Researcher: The site features a greasy leucine on a loop, flanked by a lysine and an aspartate. It belongs to ribosome hibernation promoting factor from a Leptospiraceae bacterium, and the binder is a nanobody.

Target: MDISYHWHNVEQSDAIEDYTNKKIQKLADHFSSLMSAVVRFKVEKLDQFVELAIDADGHQFIASERDHDLYAAIDLAEEKLEKQIRRHKEKHLSKRHRPRNP

Starting nanobody: QVQLQESGGGLVQAGGSLRLSCAKSGRSSSILVMGWFRQAPGKEREFVAAIFGRGGSTNYADSVKGRFTILRDKGMNTAYLQMNSLEPEDTAVYYCAAIVPDRSDGDPELFWGQGTQVTVSS

A model of the two together, with the target as the first chain:
């Protein structure tokens, strides 16, 4: 799995990237194909921002979050992506060919 | 409750330096971020610098990058703004700000100091 990091107007941190890698790996467990991710970090005034974008199984999932604590923003973004992935899987399951018999 | 007290302001000649301090007192709590804003006469309050509690990241307004440095003590109860190479355009009232977690899992609270005057003469 390939993860690209972009730090906009904020100093890179190995600790933050390691934390984020673990979160993305948890999300990757939902997919069977190779996946790629792009992570963007930004700071504005008193806020820290993260954008997580994941491409897997031919679909893109993206979430952005803001917090005064970057670890909290990462947690929230991962939670948002997990919800999107679960909805996608439920939609895919409902499209599988189960005969409709009243 | 939570109180912020600024100190270190004053009159300084262009090219000079000042160090501002902001001390948090009152209720014991962690601090998510401490920062500085400033307001010049007839202008809106503008962001100057911030230091984040977890990870220690800093952020600076473009107009002060390379001249100002924000620092904190280990407990994050005191933040400092080292201001070097001061210019007349830096003349303003400087306000300390702190964002503190809510004890009841509500939204974090923003607290302001009363401000300290910095005047830079040409």

Modeller: That is the target's Leu46. Numbering is sequential along each chain, not by an antibody scheme. Every structure and outcome here is computed; nothing is measured at the bench.

Researcher: Each trial changes the nanobody and is compared with the incumbent, the best design so far. First is p.Gly35Val, in CDR1, where the glycine grazes the target's Leu46.

Modeller: It is predicted to impair binding severely. No reliable pose emerges; there may be no room for a side chain here.

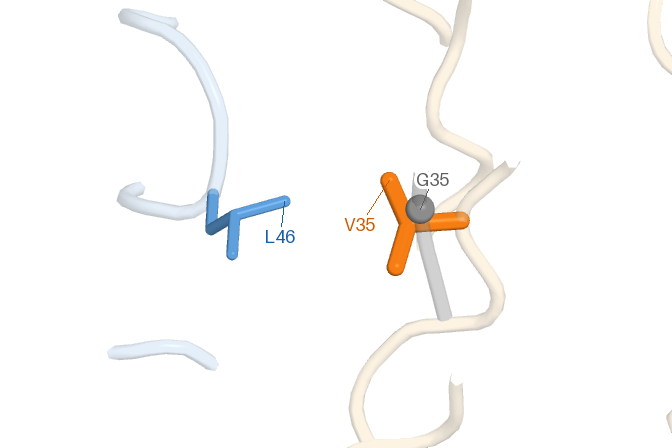
p.Gly35Val near Leu46, with the old residue gray, the new one orange and the target blue. Dashes in these pictures mark polar contacts in a single prediction; the text counts only contacts that most of the models share.

Researcher: What about p.Arg54Trp with p.Ser57Trp, in CDR2? Arg54 forms a salt bridge with the target's Asp69 and lies against it and Tyr71; Ser57 brushes Val10 and Gln48.

Modeller: The pair comes out behind in the prediction. Trp54 meets the target's Ile16, Leu70 and Tyr71, Trp57 covers a largely hydrophobic patch, and the binder's Leu32 reaches Asp69. The lost salt bridge may outweigh these gains.

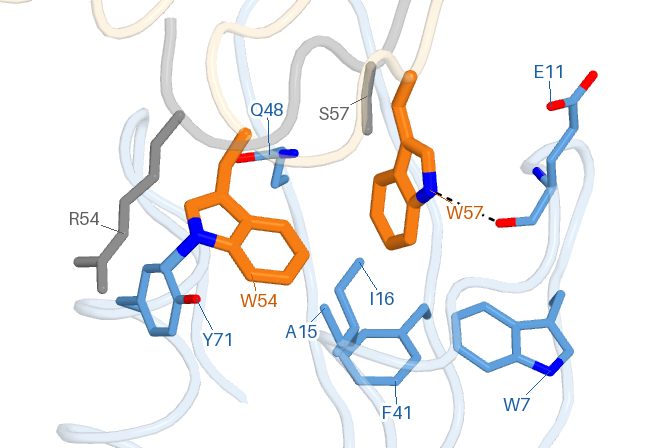
p.Arg54Trp and p.Ser57Trp, with target residues including Trp7, Ile16 and Tyr71.

Researcher: And p.Ser57Trp alone, replacing that light touch on Val10 and Gln48?

Modeller: Predicted binding is essentially unchanged. Trp57 contacts the target's Trp7, Val10, Ile16, Phe41, Val43, Gln48 and Leu70 and hydrogen-bonds to Glu11's backbone, while Arg54 stops packing against Asp69. More contact need not mean a better design.

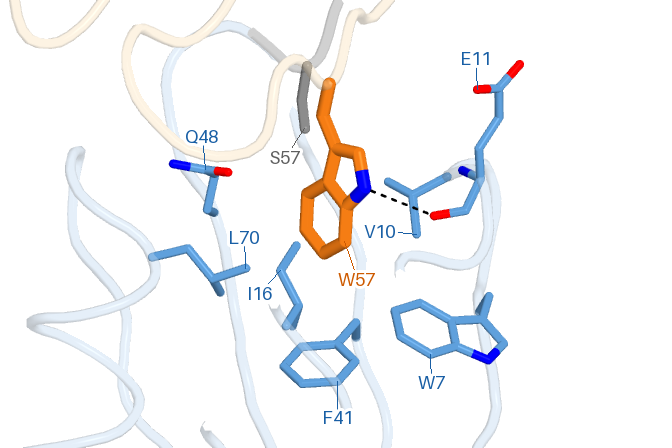
p.Ser57Trp among target residues including Trp7, Val10, Ile16 and Phe41.

Researcher: Next is p.Asn59Asp, in CDR2. The asparagine rests on the target's Val43 and hydrogen-bonds to Lys45's backbone.

Modeller: The modelled interface deteriorates sharply, with no dependable pose. Aspartate cannot donate a side-chain hydrogen bond as asparagine can, and its charge may sit badly near the target's Glu44.

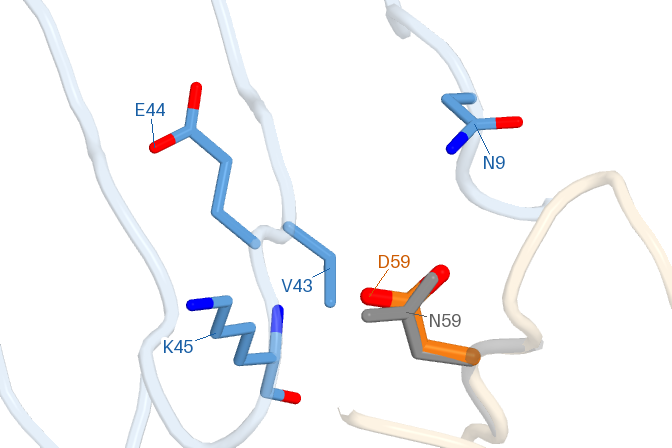
p.Asn59Asp laid onto the earlier pose, near Val43, Glu44 and Lys45.

Researcher: How does p.Gly35Tyr fare, at the glycine skimming Leu46?

Modeller: It is computed to be strongly unfavorable, and the nanobody cannot be placed with confidence. Like valine, tyrosine probably crowds a tight space.

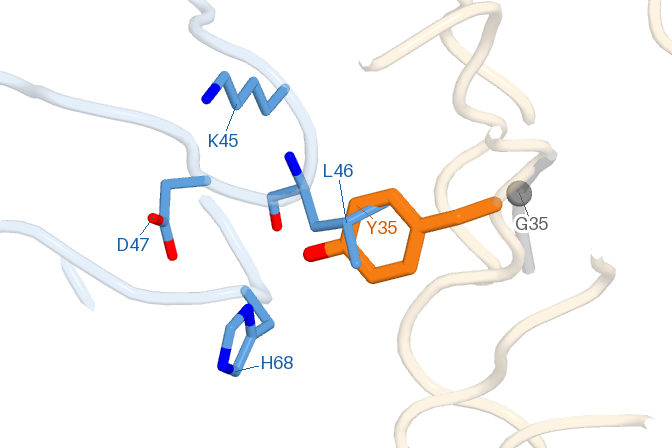
p.Gly35Tyr laid onto the earlier pose, near Lys45, Leu46, Asp47 and His68.

Researcher: Then p.Phe52Thr, in CDR2? The ring lies against the target's Val43, Leu46, Asp47 and Gln48.

Modeller: That comes out far behind in the prediction, without a trustworthy pose. A small polar side chain presumably cannot span the surface the ring covers.

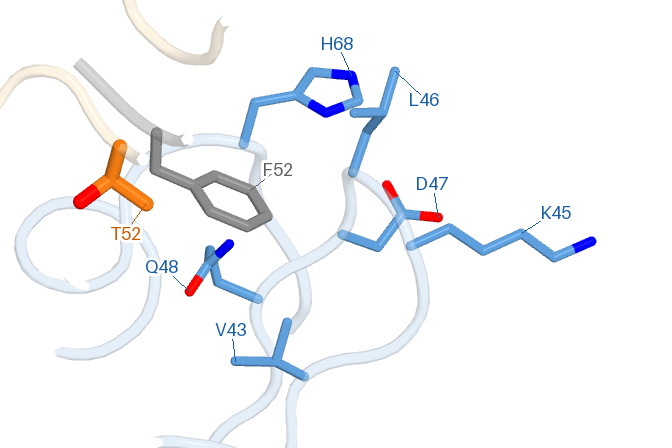
p.Phe52Thr beside Val43, Leu46, Asp47 and Gln48.

Researcher: Suppose p.Phe52Val joins p.Arg54Leu, altering both that ring and the arginine on Asp69 and Tyr71.

Modeller: Together they are predicted to impair binding greatly, and no convincing pose remains. Valine is hydrophobic but may be too small, and leucine cannot form a salt bridge. Their shares cannot be separated.

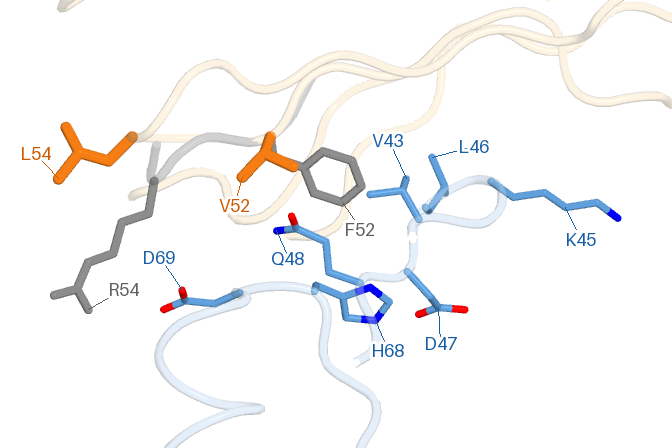
p.Phe52Val and p.Arg54Leu laid onto the earlier pose, near Leu46, Gln48 and Asp69.

Researcher: In CDR1, Val33 sits against the target's Leu46. What does p.Val33Phe do?

Modeller: The modelled interface deteriorates badly, leaving the pose uncertain. The position likely needs valine's compact shape, and grease alone does not suffice.

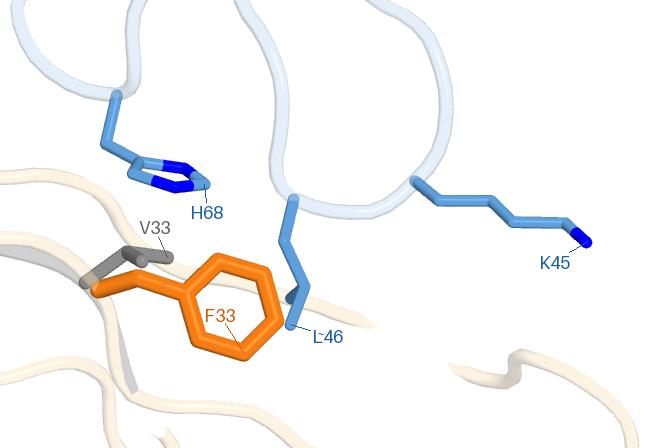
p.Val33Phe laid onto the earlier pose, near Lys45, Leu46 and His68.

Researcher: And p.Arg54Trp by itself, at the arginine touching Asp69 and Tyr71?

Modeller: It is computed to be unfavorable and gives no reliable pose. With Trp57 neutral alone, this points to the loss of arginine as the cost in the double tryptophan design.

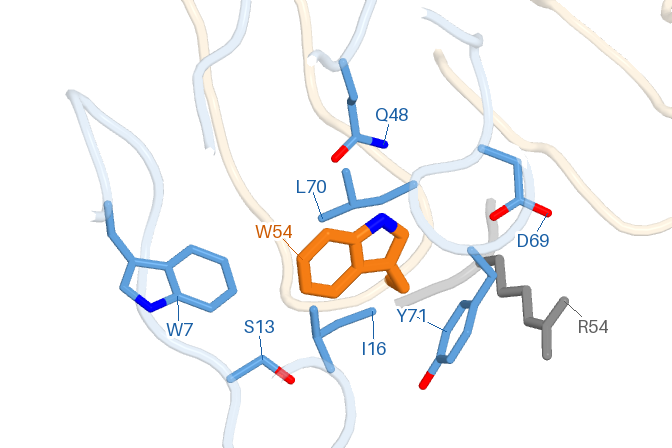
p.Arg54Trp near Ile16, Asp69, Leu70 and Tyr71.

Researcher: Gly55, in CDR2, has no lasting contact with the target. What of p.Gly55Ser?

Modeller: It is predicted to improve binding and joins the incumbent. Ser55 hydrogen-bonds to the target's Gln48, probably adding a polar link with little bulk.

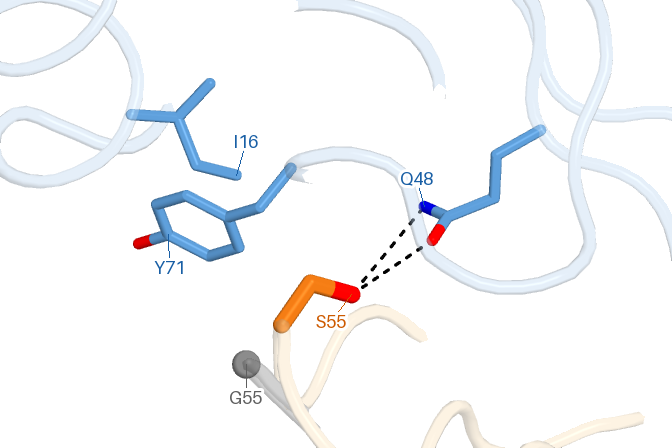
p.Gly55Ser with Ile16, Gln48 and Tyr71.

Researcher: On that background, take p.Ser57Ile with p.Pro108Arg. Ser57 brushes the target's Val10, Ile16 and Gln48; Pro108, in CDR3, rests on His68.

Modeller: The pair comes out ahead in the prediction, and the incumbent takes both. Ile57 settles against Val10, while Arg108 keeps the His68 contact and forms a salt bridge with the target's Asp67. Either the hydrophobic match or the charge pairing could be responsible, or both.

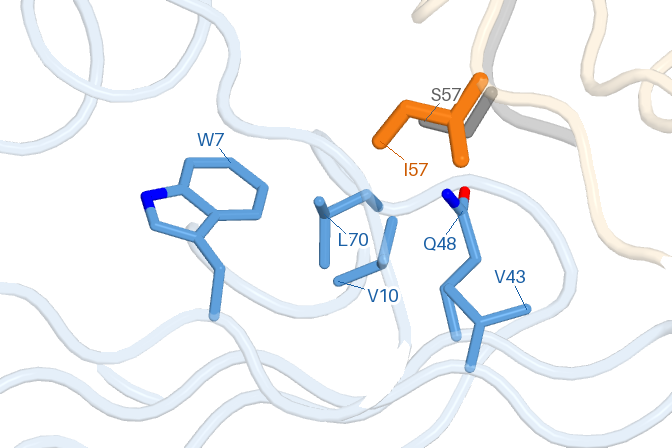
p.Ser57Ile near Trp7, Val10, Val43 and Leu70.

Researcher: Ile99, in CDR3, contacts the target's Leu46 and His68. What happens with p.Ile99Gln?

Modeller: The change is computed to be highly unfavorable. Gln99 touches and hydrogen-bonds to His68 but leaves Leu46. The binder's Leu110 now meets Leu46, and Arg108 loses its packing on His68. The new contacts apparently cannot replace isoleucine's fit.

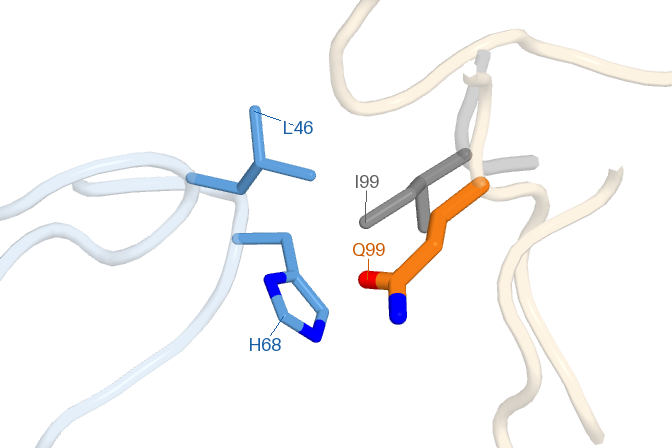
p.Ile99Gln with Leu46 and His68.

Researcher: Consider p.Leu32Thr with p.Arg54Gly. Leu32, in CDR1, leans on the target's His68; Arg54 pairs with Asp69 and lies on Tyr71.

Modeller: The modelled interface deteriorates. Thr32 touches His68 and Asp69, but Gly54 only skims Tyr71. The missing salt bridge is a plausible cause, though neither change is isolated.

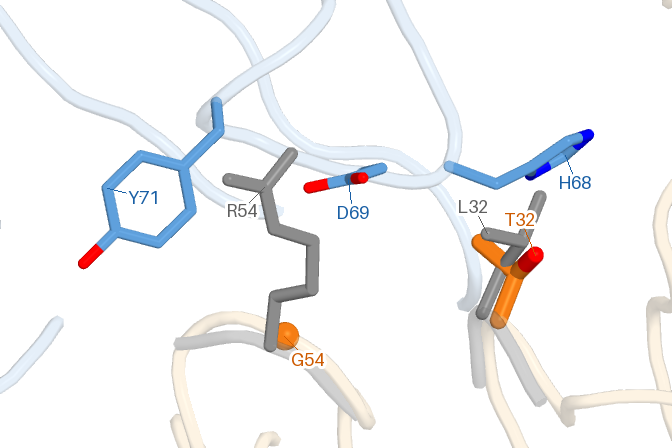
p.Leu32Thr and p.Arg54Gly with His68, Asp69 and Tyr71.

Researcher: And p.Ile99Leu, swapping the residue on Leu46 and His68 for its isomer?

Modeller: It falls far behind in the prediction. Leu99 keeps His68 but loses Leu46, as glutamine does, suggesting that shape matters even at equal size.

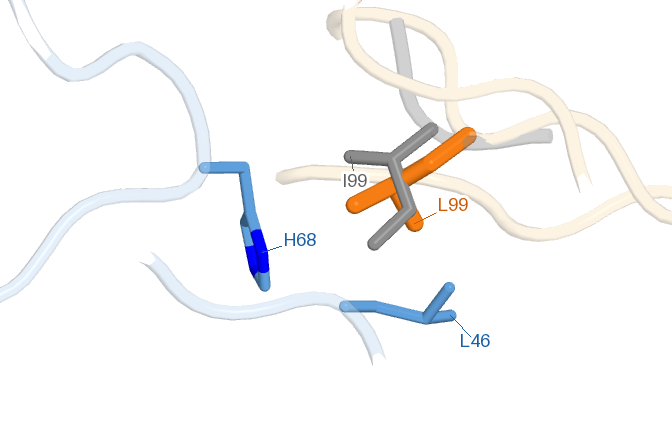
p.Ile99Leu with Leu46 and His68.

Researcher: What about p.Arg54Glu with p.Ile99Val? The old residues contact Asp69 and Tyr71, and Leu46 and His68, respectively.

Modeller: They are predicted to impair binding. Glu54 keeps Tyr71 but puts a like charge near Asp69, which the binder's Leu32 now touches. Val99 retains only His68. Both losses may contribute; the contacts do not explain why the penalty is milder than with Leu99.

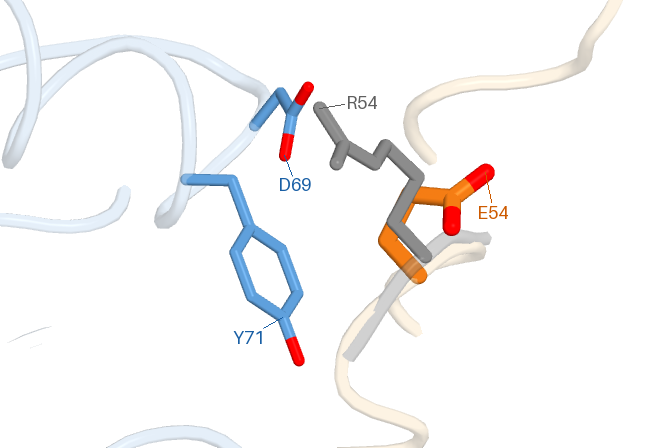
p.Arg54Glu with Asp69 and Tyr71.

Researcher: Now p.Val33Pro with p.Asp107Glu. In the incumbent, Val33 touches the target's Leu46 and His68, while Asp107, in CDR3, has no persistent contact.

Modeller: The combination is computed to be very unfavorable, with no credible pose. Proline might distort the backbone beside Leu46, but an effect of Glu107 cannot be excluded.

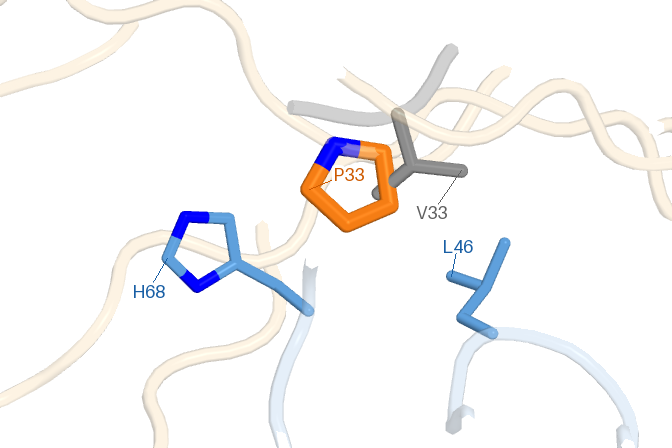
p.Val33Pro near Leu46 and His68.

Researcher: Which design is best overall?

Modeller: The incumbent carrying p.Gly55Ser, p.Ser57Ile and p.Pro108Arg. It comes out far ahead of the start in the prediction, with moderate confidence in its interface.

Final nanobody: QVQLQESGGGLVQAGGSLRLSCAKSGRSSSILVMGWFRQAPGKEREFVAAIFGRSGITNYADSVKGRFTILRDKGMNTAYLQMNSLEPEDTAVYYCAAIVPDRSDGDRELFWGQGTQVTVSS

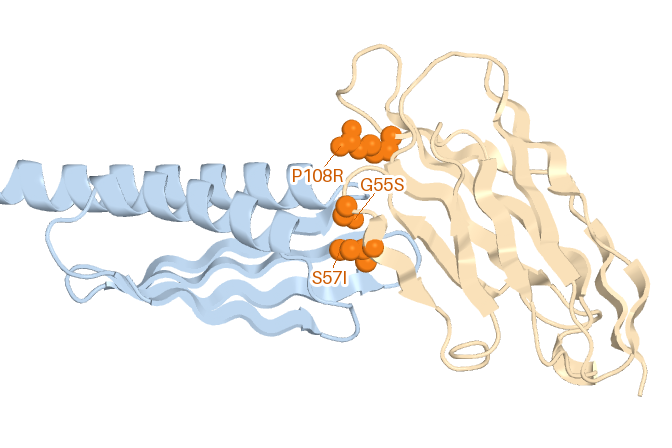
The final complex, target pale blue and binder pale orange, with side chains that differ from the start as orange spheres.

Researcher: So what does this target want from a binder?

Modeller: The predictions favor closely fitted hydrophobic side chains around its Leu46 and His68: compact Val33, aromatic Phe52 and branched Ile99, with glycine leaving room at 35. Framework Phe37 and Phe47 also meet Leu46 and Lys45, respectively, though neither is varied.

Around that core, they favor Asn59 bonding to the target's Lys45 backbone, Ser55 bonding to Gln48, and Arg54 pairing with Asp69. Ile57 on Val10 and Arg108 on Asp67 are supported only as a pair.

They disfavor added bulk at binder positions 33 and 35, shrinking Phe52, reshaping Ile99, an acid at 59 and giving up Arg54. Broad tryptophan coverage at 57 brings no predicted gain.